Target, a YopX protein domain-containing protein from Bacillus: MKKVLFRGKSTTDNHWLYGSLISNYAEKQFFIDEHHQSAPVIPETVNQWIGINEVSTEEKKIFEGDFLLLERKLIDENDGFWNSNAGQIMNEHNIDEVIIRIFVSDFMEVKYEGYLKRNNQFLTECEYYKVDEEDKTIYSFRDNGLQFLKYLIGKGARVIGNAYDNPELLPAQE
Starting binder, a 76-residue minibinder: MTPEEKLKQYKRNADQLEYYIYKANKRRRKGEPPTEKSLAKIRKYLAKILANPPDPDGPERRYYELARIFARAILQ

Predicted structure:
């Protein structure tokens, strides 16, 4: 049985709290009940666990708003990943890293998008690496939509930050 | 095309529409108009789901109705 879990940054000490969300949307008041003690949190930092953890000894939980790092060097050159559209894009543009941004759509669906890096510099013309009808392959969480994200996690994708603490990890947004 | 294939095609188009709706609304929340690329994609994928809608009594119907409402709100 999968647990529903939220995080939020405490308004009083700026630490992340993890637990149940108590919300009053009319008053824009949000609390995280951690260990039977609720505390107020900054509304913009309220994020839900997406139900997936990274594959590591730490098994960090992945939340909406998180940034994941996928590194080419961690993927064996003979891996089946390189036959995927993502792998083909990475080879075509000599990409060595992808920063994956986790977000929630207006339809309340967990989504992600990749930002491509070469030699520690972002490619400004590529915001996504598998979003197009002509591609016919979509990195989407709709219907078993976590499957490819879990696959990328299995290739070493790991949490490196989040949109609140680490906005500098992505290029300026359109 | 089989019903299964039609549903799969619908799901792909609806997912694309949902993504471009998100991109357009992200800009609107920052006080910026949607890009012409986003608008063109929204028109494209809206037309595709209108041409191949899901079963009226099926599990995808509510999502389809939301997608239409959000797309039309952006395009007006």
């Amino acid at each position: 049985m999968k647990k529903v879990l939220f995080r939020g940054k405490s308004t009083t000490d700026n630490h992340w709290l993890y637990g149940s969300l108590i919300s009053n949307y009319a008053e824009k008041q949000f609390f995280i009940d951690e260990h039977h003690q609720s505390a107020p949190v900054i509304p913009e930092t309220v994020n839900q666990w997406i139900g997936i953890n990274e594959v590591s000894t730490e098994e960090k939980k992945i939340f909406e708003g998180d940034f994941l790092l996928l590194e080419r060097k961690l993927i064996d050159e003979n891996d089946g990943f390189w036959n995927s559209n993502a792998g083909q894009i990475m080879n075509e543009h000599n990409i060595d890293e992808v920063i994956i941004r986790i977000f929630v759509s207006d339809f309340m669906e967990v989504k992600y998008e990749g930002y491509l890096k070469r030699n520690n510099q972002f490619l400004t013309e590529c915001e996504y690496y598998k979003v197009d009808e002509e591609d016919k392959t979509i990195y989407s969480f709709r219907d078993n939509g976590l499957q490819f994200l879990k696959y990328l996690i299995g290739k070493g994708a790991r949490v490196i930050g989040n949109a609140y603490d680490n906005p500098e990890l992505l290029p300026a947004q359109e | 095309m089989t019903p299964e294939e039609k549903l799969k095609q619908y799901k792909r188009n609806a997912d694309q529409l949902e993504y471009y709706i998100y991109k357009a609304n992200k800009r609107r929340r920052k006080g910026e108009p949607p890009t012409e690329k986003s608008l063109a994609k929204i028109r494209k994928y809206l037309a595709k789901i209108l041409a191949n809608p899901p079963d009226p009594d099926g599990p995808e119907r509510r999502y389809y109705e939301l997608a239409r409402i959000f797309a039309r709100a952006i395009l007006q």

The binder is a bundle of three helices. The site it faces on the target mixes greasy and charged surface. Strand residues R101, F103, S105, K111 and E113 lie beside the loop residues D106 and F107. Around them sit acidic residues, among them E134, D135, D143 and E174, and one more basic residue, R142. In the starting model, binder helix 1 brings E18 to K111 and S105, Y19 and Y22 to F103, and R29 to D106. Helix 2 pairs K44 with E134, and helix 3 rests Y63, A67 and F70 on F107. No change in binding described here was measured; each one, like every structure, is predicted. Each trial starts from the best design so far.

The first trial makes three substitutions: Y to W at position 22, P to E at position 33 and K to R at position 41. Once they are made, the predicted interaction with the target is strengthened, and all three are carried forward. On helix 1, Y22 hydrogen-bonds to target R101 and lies against F103; W22 gives up that hydrogen bond but covers both residues. On helix 2, K41 has only a slight contact with E134, while R41 forms a salt bridge with D135 and hydrogen-bonds to the backbone of E134. Position 33, in a loop, has no steady contact either way. The gain may come from the broader aromatic surface and the new charge pair, though the trial cannot separate them.

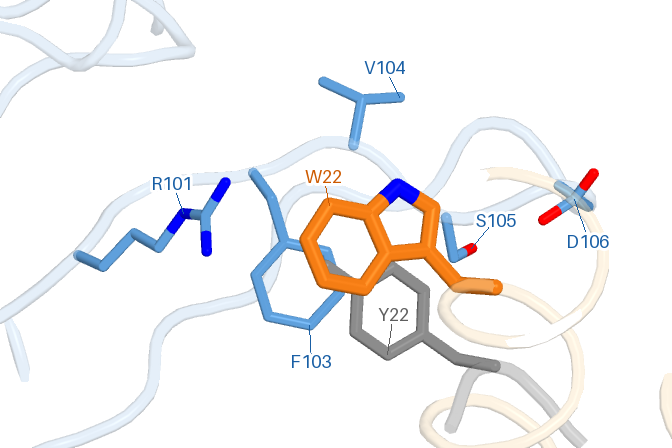
Close-up of Y to W at position 22, with the old side chain in gray, the new one in orange and target residues R101, F103, V104, S105 and D106 in blue. Dashes in these pictures mark polar contacts in a single prediction; the description keeps to bonds found in a majority of the models.

The next trial pairs N to K at position 25 with T to H at position 35. Against the target, this variant is predicted to perform far worse than the best design so far, which stays in place. N25, on helix 1, hydrogen-bonds to target D106, and T35, in the loop before helix 2, hydrogen-bonds to E174. The model of the variant is too uncertain to show what replaces these contacts. Charge alone does not explain the loss, since lysine should suit an acidic neighbour such as D106.

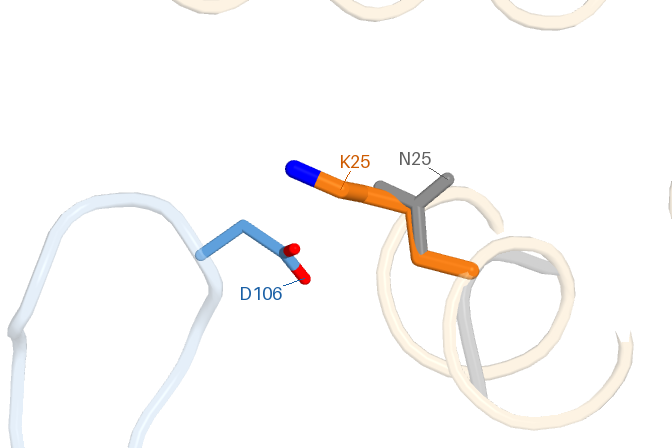
Close-up of N to K at position 25, laid onto the earlier design's pose, with target residue D106.

Now come E to M at position 18, Y to W at position 45 and L to M at position 66. Computed for this trio: much weaker binding to the target, so none is kept. E18, on helix 1, forms a salt bridge with target K111 and a hydrogen bond to S105. Y45, on helix 2, hydrogen-bonds to D135, and L66, on helix 3, sits against F107. No reliable pose is available for the variant. One likely factor is that methionine, being uncharged, cannot pair with K111, but the three substitutions are not separated.

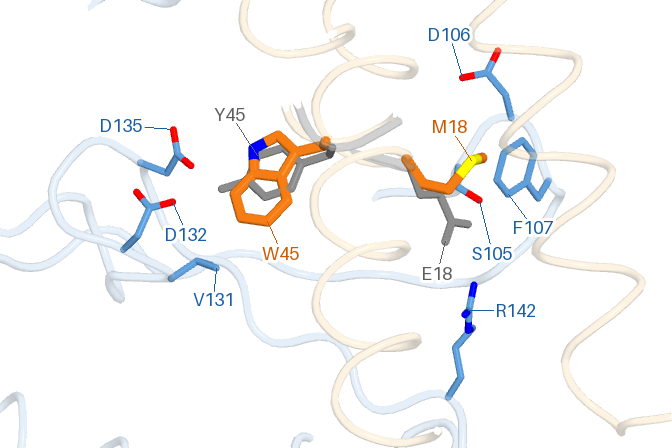
Close-up of E to M at position 18 and Y to W at position 45, laid onto the earlier design's pose, with target residues including S105, F107 and D135.

The following trial combines W to Q at position 22, R to K at position 41 and Y to H at position 45. In their presence, predicted binding to the target appears sharply diminished, and the best design so far is unchanged. W22 covers target R101 and F103, R41 pairs with D135, and Y45 hydrogen-bonds to D135. The new contacts cannot be read with confidence. Glutamine lacks the aromatic surface that tryptophan offers F103, which may contribute; lysine at 41 at least keeps the positive charge.

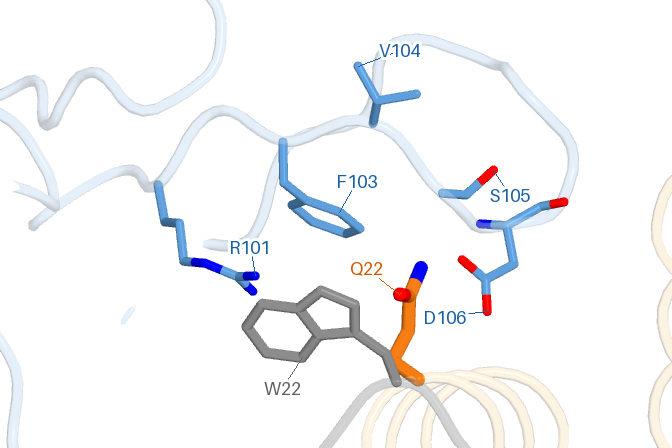
Close-up of W to Q at position 22, with target residues R101, F103, V104, S105 and D106.

A single substitution comes next, L to A at position 66. Once it is made, the interaction with the target is predicted to be undermined, plainly though not drastically, and L66 stays. This helix 3 residue rests on target F107, and A66 still reaches F107 in a different overall pose. Alanine is smaller, so it probably offers F107 less greasy surface. Because nothing else changes, the loss belongs to this substitution.

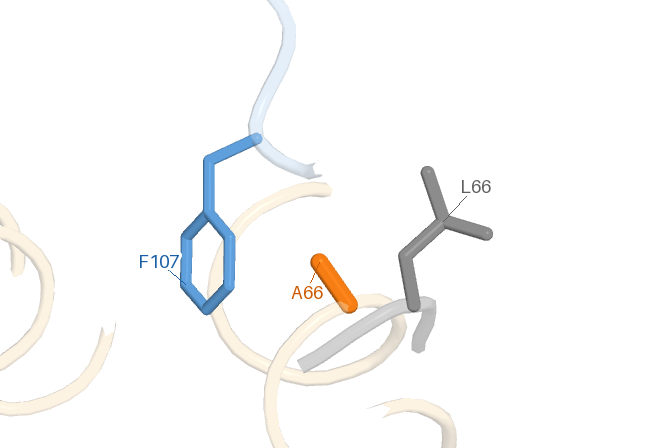
Close-up of L to A at position 66, with the old binder laid onto the new pose, and target residue F107.

The next trial has I to H at position 21 and R to L at position 41. Against the target, the variant is predicted to perform far worse than the best design so far, and neither substitution is carried forward. On helix 1, I21 touches target D106; H21 touches D106 and F107. On helix 2, R41 loses its salt bridge with D135, and L41 rests on E133 instead. The pose shifts as well: Y19 leaves F103 and E113 for Y129, while K44 gains a salt bridge with E133. An uncharged leucine among acidic residues is a plausible part of the problem.

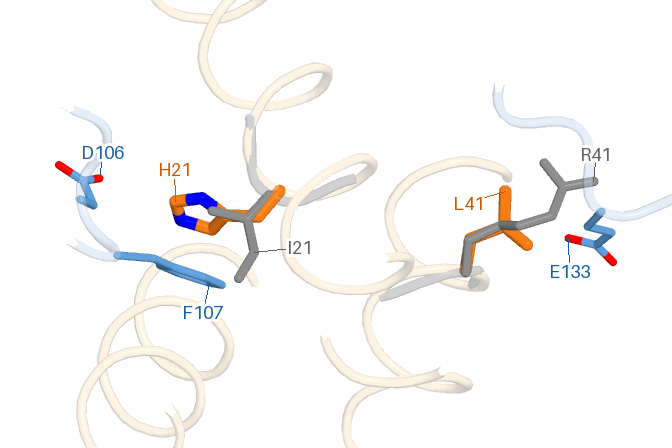
Close-up of R to L at position 41 and I to H at position 21, with the old binder laid onto the new pose, and target residues D106, F107 and E133.

Four substitutions follow: E to M at position 18, W to Q at position 22, L to Y at position 66 and A to I at position 67. Computed for the set: far weaker binding to the target, and the best design so far remains. Before the change, E18 pairs with target K111, W22 covers R101 and F103, and L66 and A67 both touch F107. The variant's own contacts are not dependable. Losing the charge at 18 and the aromatic ring at 22 may both matter, but no share can be assigned.

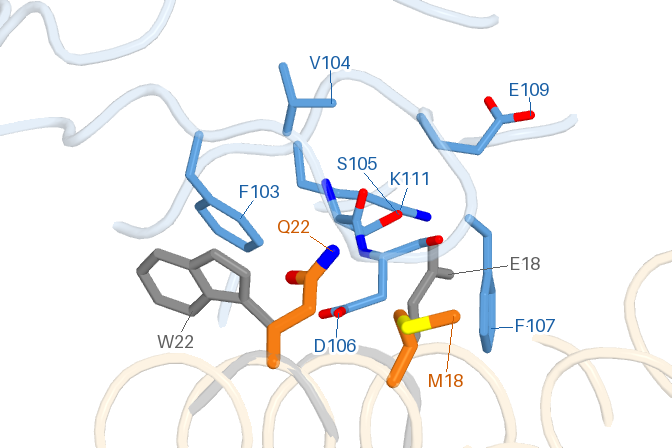
Close-up of E to M at position 18 and W to Q at position 22, laid onto the earlier design's pose, with target residues including F103, F107 and K111.

The next set is E to Y at position 18, K to R at position 23 and Y to I at position 63. In its presence, predicted binding to the target appears greatly diminished, and nothing is kept. E18 holds its salt bridge with target K111, K23 forms one with E174, and Y63, on helix 3, lies against F107 and E109. The new arrangement is unresolved. Tyrosine at 18 cannot replace the negative charge facing K111, which may be part of the cause, whereas arginine at 23 keeps its positive charge.

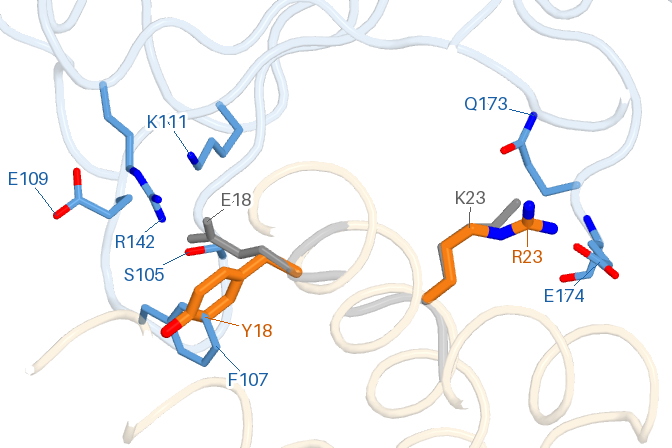
Close-up of E to Y at position 18 and K to R at position 23, laid onto the earlier design's pose, with target residues including K111, F107 and E174.

Another four arrive together: K to N at position 11, Q to K at position 16, N to P at position 25 and L to V at position 66. Once they are made, the predicted interaction with the target is severely undermined, and the best design so far holds. K11 has no steady contact in this model, and Q16 only brushes target T137 and I138. N25 hydrogen-bonds to D106, and L66 sits on F107. The variant gives no clear pose. Proline tends to disrupt a helix, so placing it at 25, within helix 1, is a likely contributor.

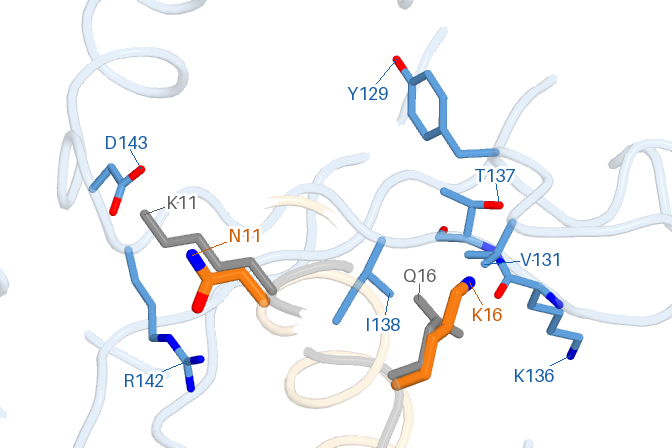
Close-up of Q to K at position 16 and K to N at position 11, laid onto the earlier design's pose, with target residues including T137, I138 and D143.

The next trial changes only helix 1: E to K at position 18, Y to D at position 20, K to R at position 26 and R to E at position 27. Against the target, the variant is predicted to perform far worse than the best design so far, so all four are dropped. E18 pairs with target K111, Y20 grazes D135 and K136, K26 lies near the like-charged R101, and R27 grazes E174. The new contacts remain unknown. Several changes put like charges near each other, most clearly lysine at 18 facing K111, and repulsion may explain part of the loss.

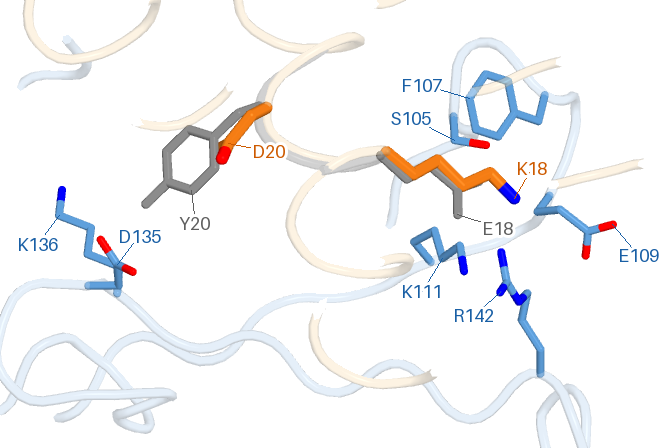
Close-up of E to K at position 18 and Y to D at position 20, laid onto the earlier design's pose, with target residues including K111, D135 and K136.

This trial joins N to M at position 25 with K to R at position 44. Computed for the pair: much weaker binding to the target, and both are left behind. N25 hydrogen-bonds to target D106, and K44, on helix 2, forms a salt bridge with D132. The variant's pose is not reliable. Arginine keeps the charge at 44, while the methionine side chain cannot make N25's hydrogen bond, so the change at 25 is the easier one to suspect.

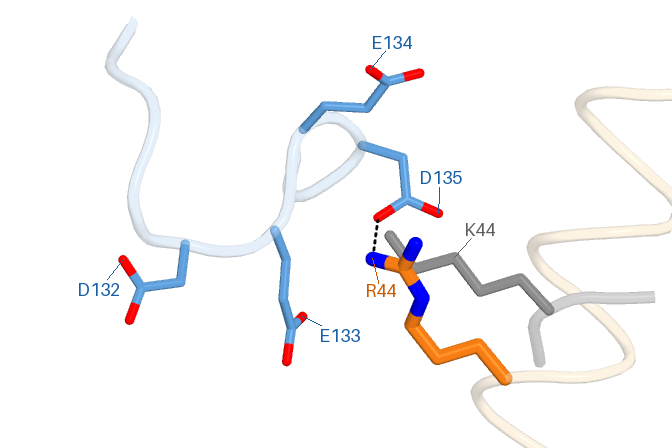
Close-up of K to R at position 44, with target residues D132, E133, E134 and D135.

Here a single substitution is tried, Y to H at position 63. In its presence, predicted binding to the target appears enhanced, and H63 joins the best design so far. On helix 3, Y63 touches target F107 and E109; H63 keeps F107 and loses E109. The credit is clear because the substitution stands alone, but the contacts do not explain the gain.

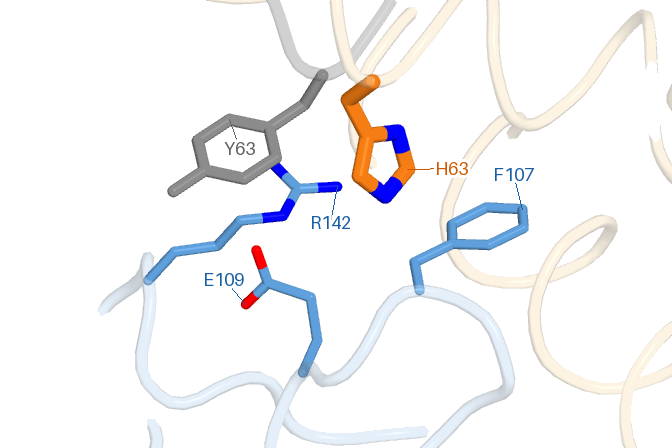
Close-up of Y to H at position 63, with target residues F107, E109 and R142.

The next trial has K to Q at position 26, S to T at position 38, L to Q at position 50 and A to S at position 71. Once they are made, the interaction with the target is predicted to be strengthened, and all four are carried forward. Only position 26, on helix 1, has a notable target neighbour: K26 lies near R101, and neutral Q26 removes that clash of like charges. The other three make no steady contact before or after. Elsewhere, K23 pairs with E174 and K48 with D132. Relief of repulsion at 26 is a reasonable partial explanation, not an isolated one.

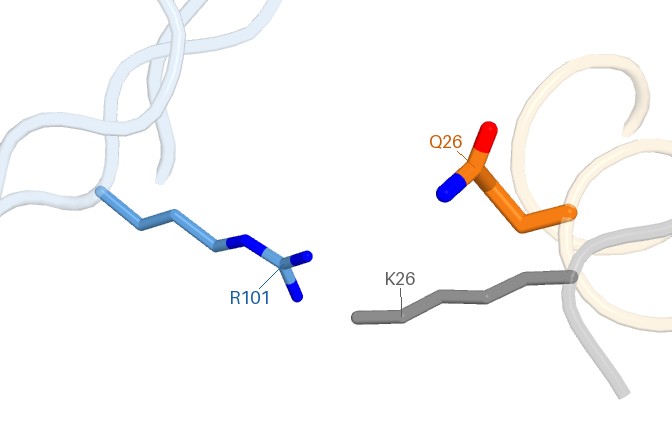
Close-up of K to Q at position 26, with target residue R101.

Two substitutions follow, Y to W at position 20 and A to G at position 67. Against the target, this variant is predicted to perform better than the best design so far and takes its place. On helix 1, Y20 has no steady contact, whereas W20 lies against target D135 and hydrogen-bonds to it. On helix 3, G67 nearly loses the contact A67 makes with F107. R41 gains a hydrogen bond to Y129, while the K23 and K48 salt bridges from the previous trial disappear. The new contact at 20 probably helps, but the pair is not separated.

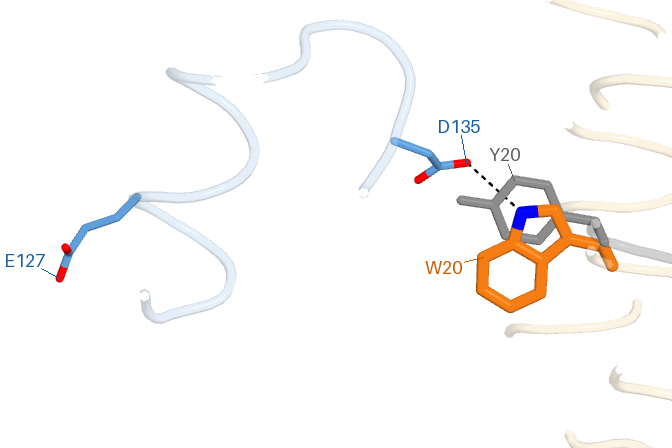
Close-up of Y to W at position 20, with target residues E127 and D135.

Next come K to R at position 11, Y to L at position 19, W to Y at position 22 and H to L at position 63. Computed for the four: far weaker binding to the target, and none is adopted. R11 loses K11's salt bridge with target D143. L19 loses F103 and the hydrogen bond to E113, Y22 no longer covers R101, and L63 loses a hydrogen bond to R142. Salt bridges from D15 to R142 and from K48 to E134 also vanish. Reduced aromatic and polar contact fits the result, without showing which change costs most.

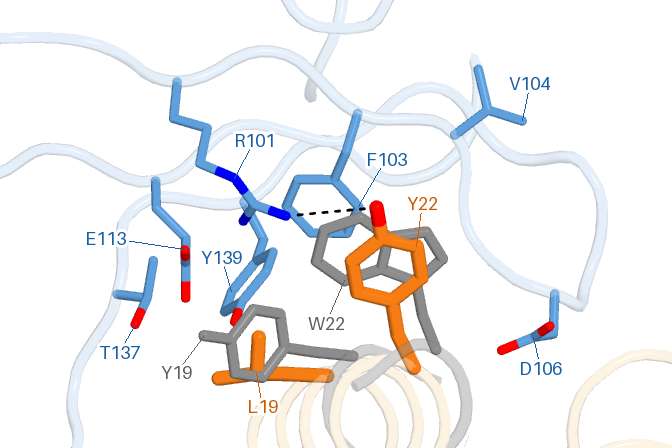
Close-up of W to Y at position 22 and Y to L at position 19, with target residues including R101, F103 and E113.

One substitution is made here, E to I at position 18. In its presence, predicted binding to the target appears drastically diminished, and E18 is retained. E18 forms a salt bridge with target K111 and a hydrogen bond to S105, despite lying near the like-charged E109. I18 keeps only the contact with F107. K37 also loses its salt bridge with E125. The likely reason is that a greasy side chain cannot replace the charge facing K111, and here no other substitution shares the blame.

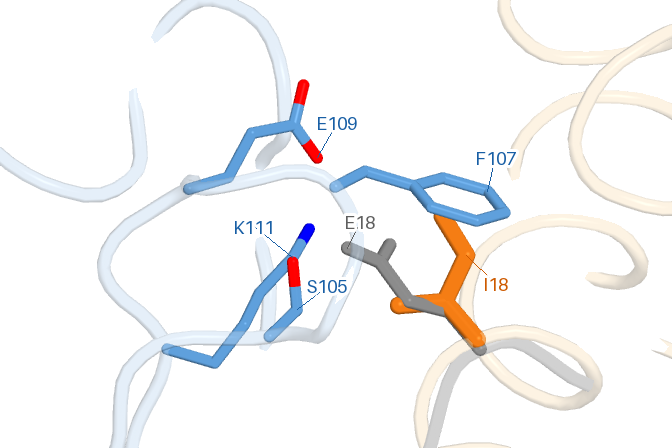
Close-up of E to I at position 18, with target residues S105, F107, E109 and K111.

The last trial pairs K to A at position 23 with K to S at position 37. Once they are made, the interaction with the target is predicted to be strongly undermined, and both are rejected. K23 only grazes target Q173 and E174, and A23 has no steady contact. K37, on helix 2, forms salt bridges with E125 and E174, while S37 barely reaches E174. K11 also loses its salt bridge with D143. Removing positive charge from an acidic patch is a likely cause, with the loss at 37 the more visible.

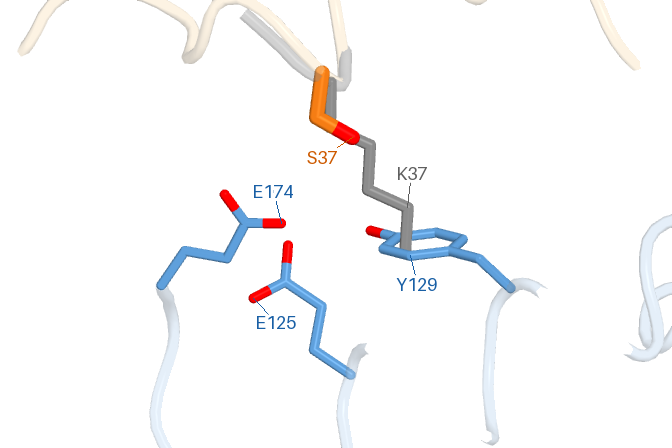
Close-up of K to S at position 37, with the old binder laid onto the new pose, and target residues E125, Y129 and E174.

The overall best is therefore the design that gained W20 and G67, and it is predicted to bind far better than the starting one.

Final binder: MTPEEKLKQYKRNADQLEYWIWKANQRRRKGEEPTEKTLARIRKYLAKIQANPPDPDGPERRHYELGRIFSRAILQ

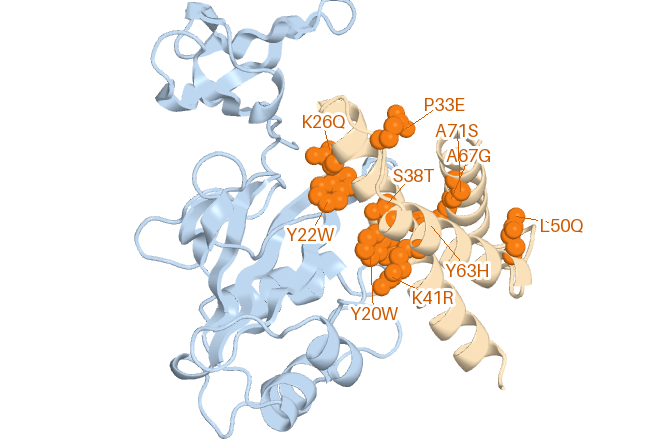
The whole final complex, with the target in pale blue, the binder in pale orange and the side chains that differ from the start as orange spheres.

What the predictions favor is a binder that matches each part of this mixed surface. The firmest lesson is at position 18, which wants an acid facing target K111 and S105: isoleucine alone is heavily penalized, and methionine, tyrosine and lysine all appear in losing sets. Position 66 wants leucine against F107, since alanine alone is worse. Position 63 favors histidine over tyrosine, although the reason is unclear.

Other preferences are less certain because substitutions came together. Position 22 favors tryptophan over R101 and F103, and position 20 favors tryptophan beside D135. Tyrosine at 19 and asparagine at 25 are best left alone, as every set that changes them loses. Near the acidic residues, the predictions favor positive side chains: K11 by D143, K37 by E125 and E174, and R41 by D135. By R101, neutral glutamine at 26 looks preferable to lysine.

The things to avoid follow from this: a greasy or positive side chain at 18, a small one at 66, proline within helix 1, and the loss of positive charge beside the target's acidic patches.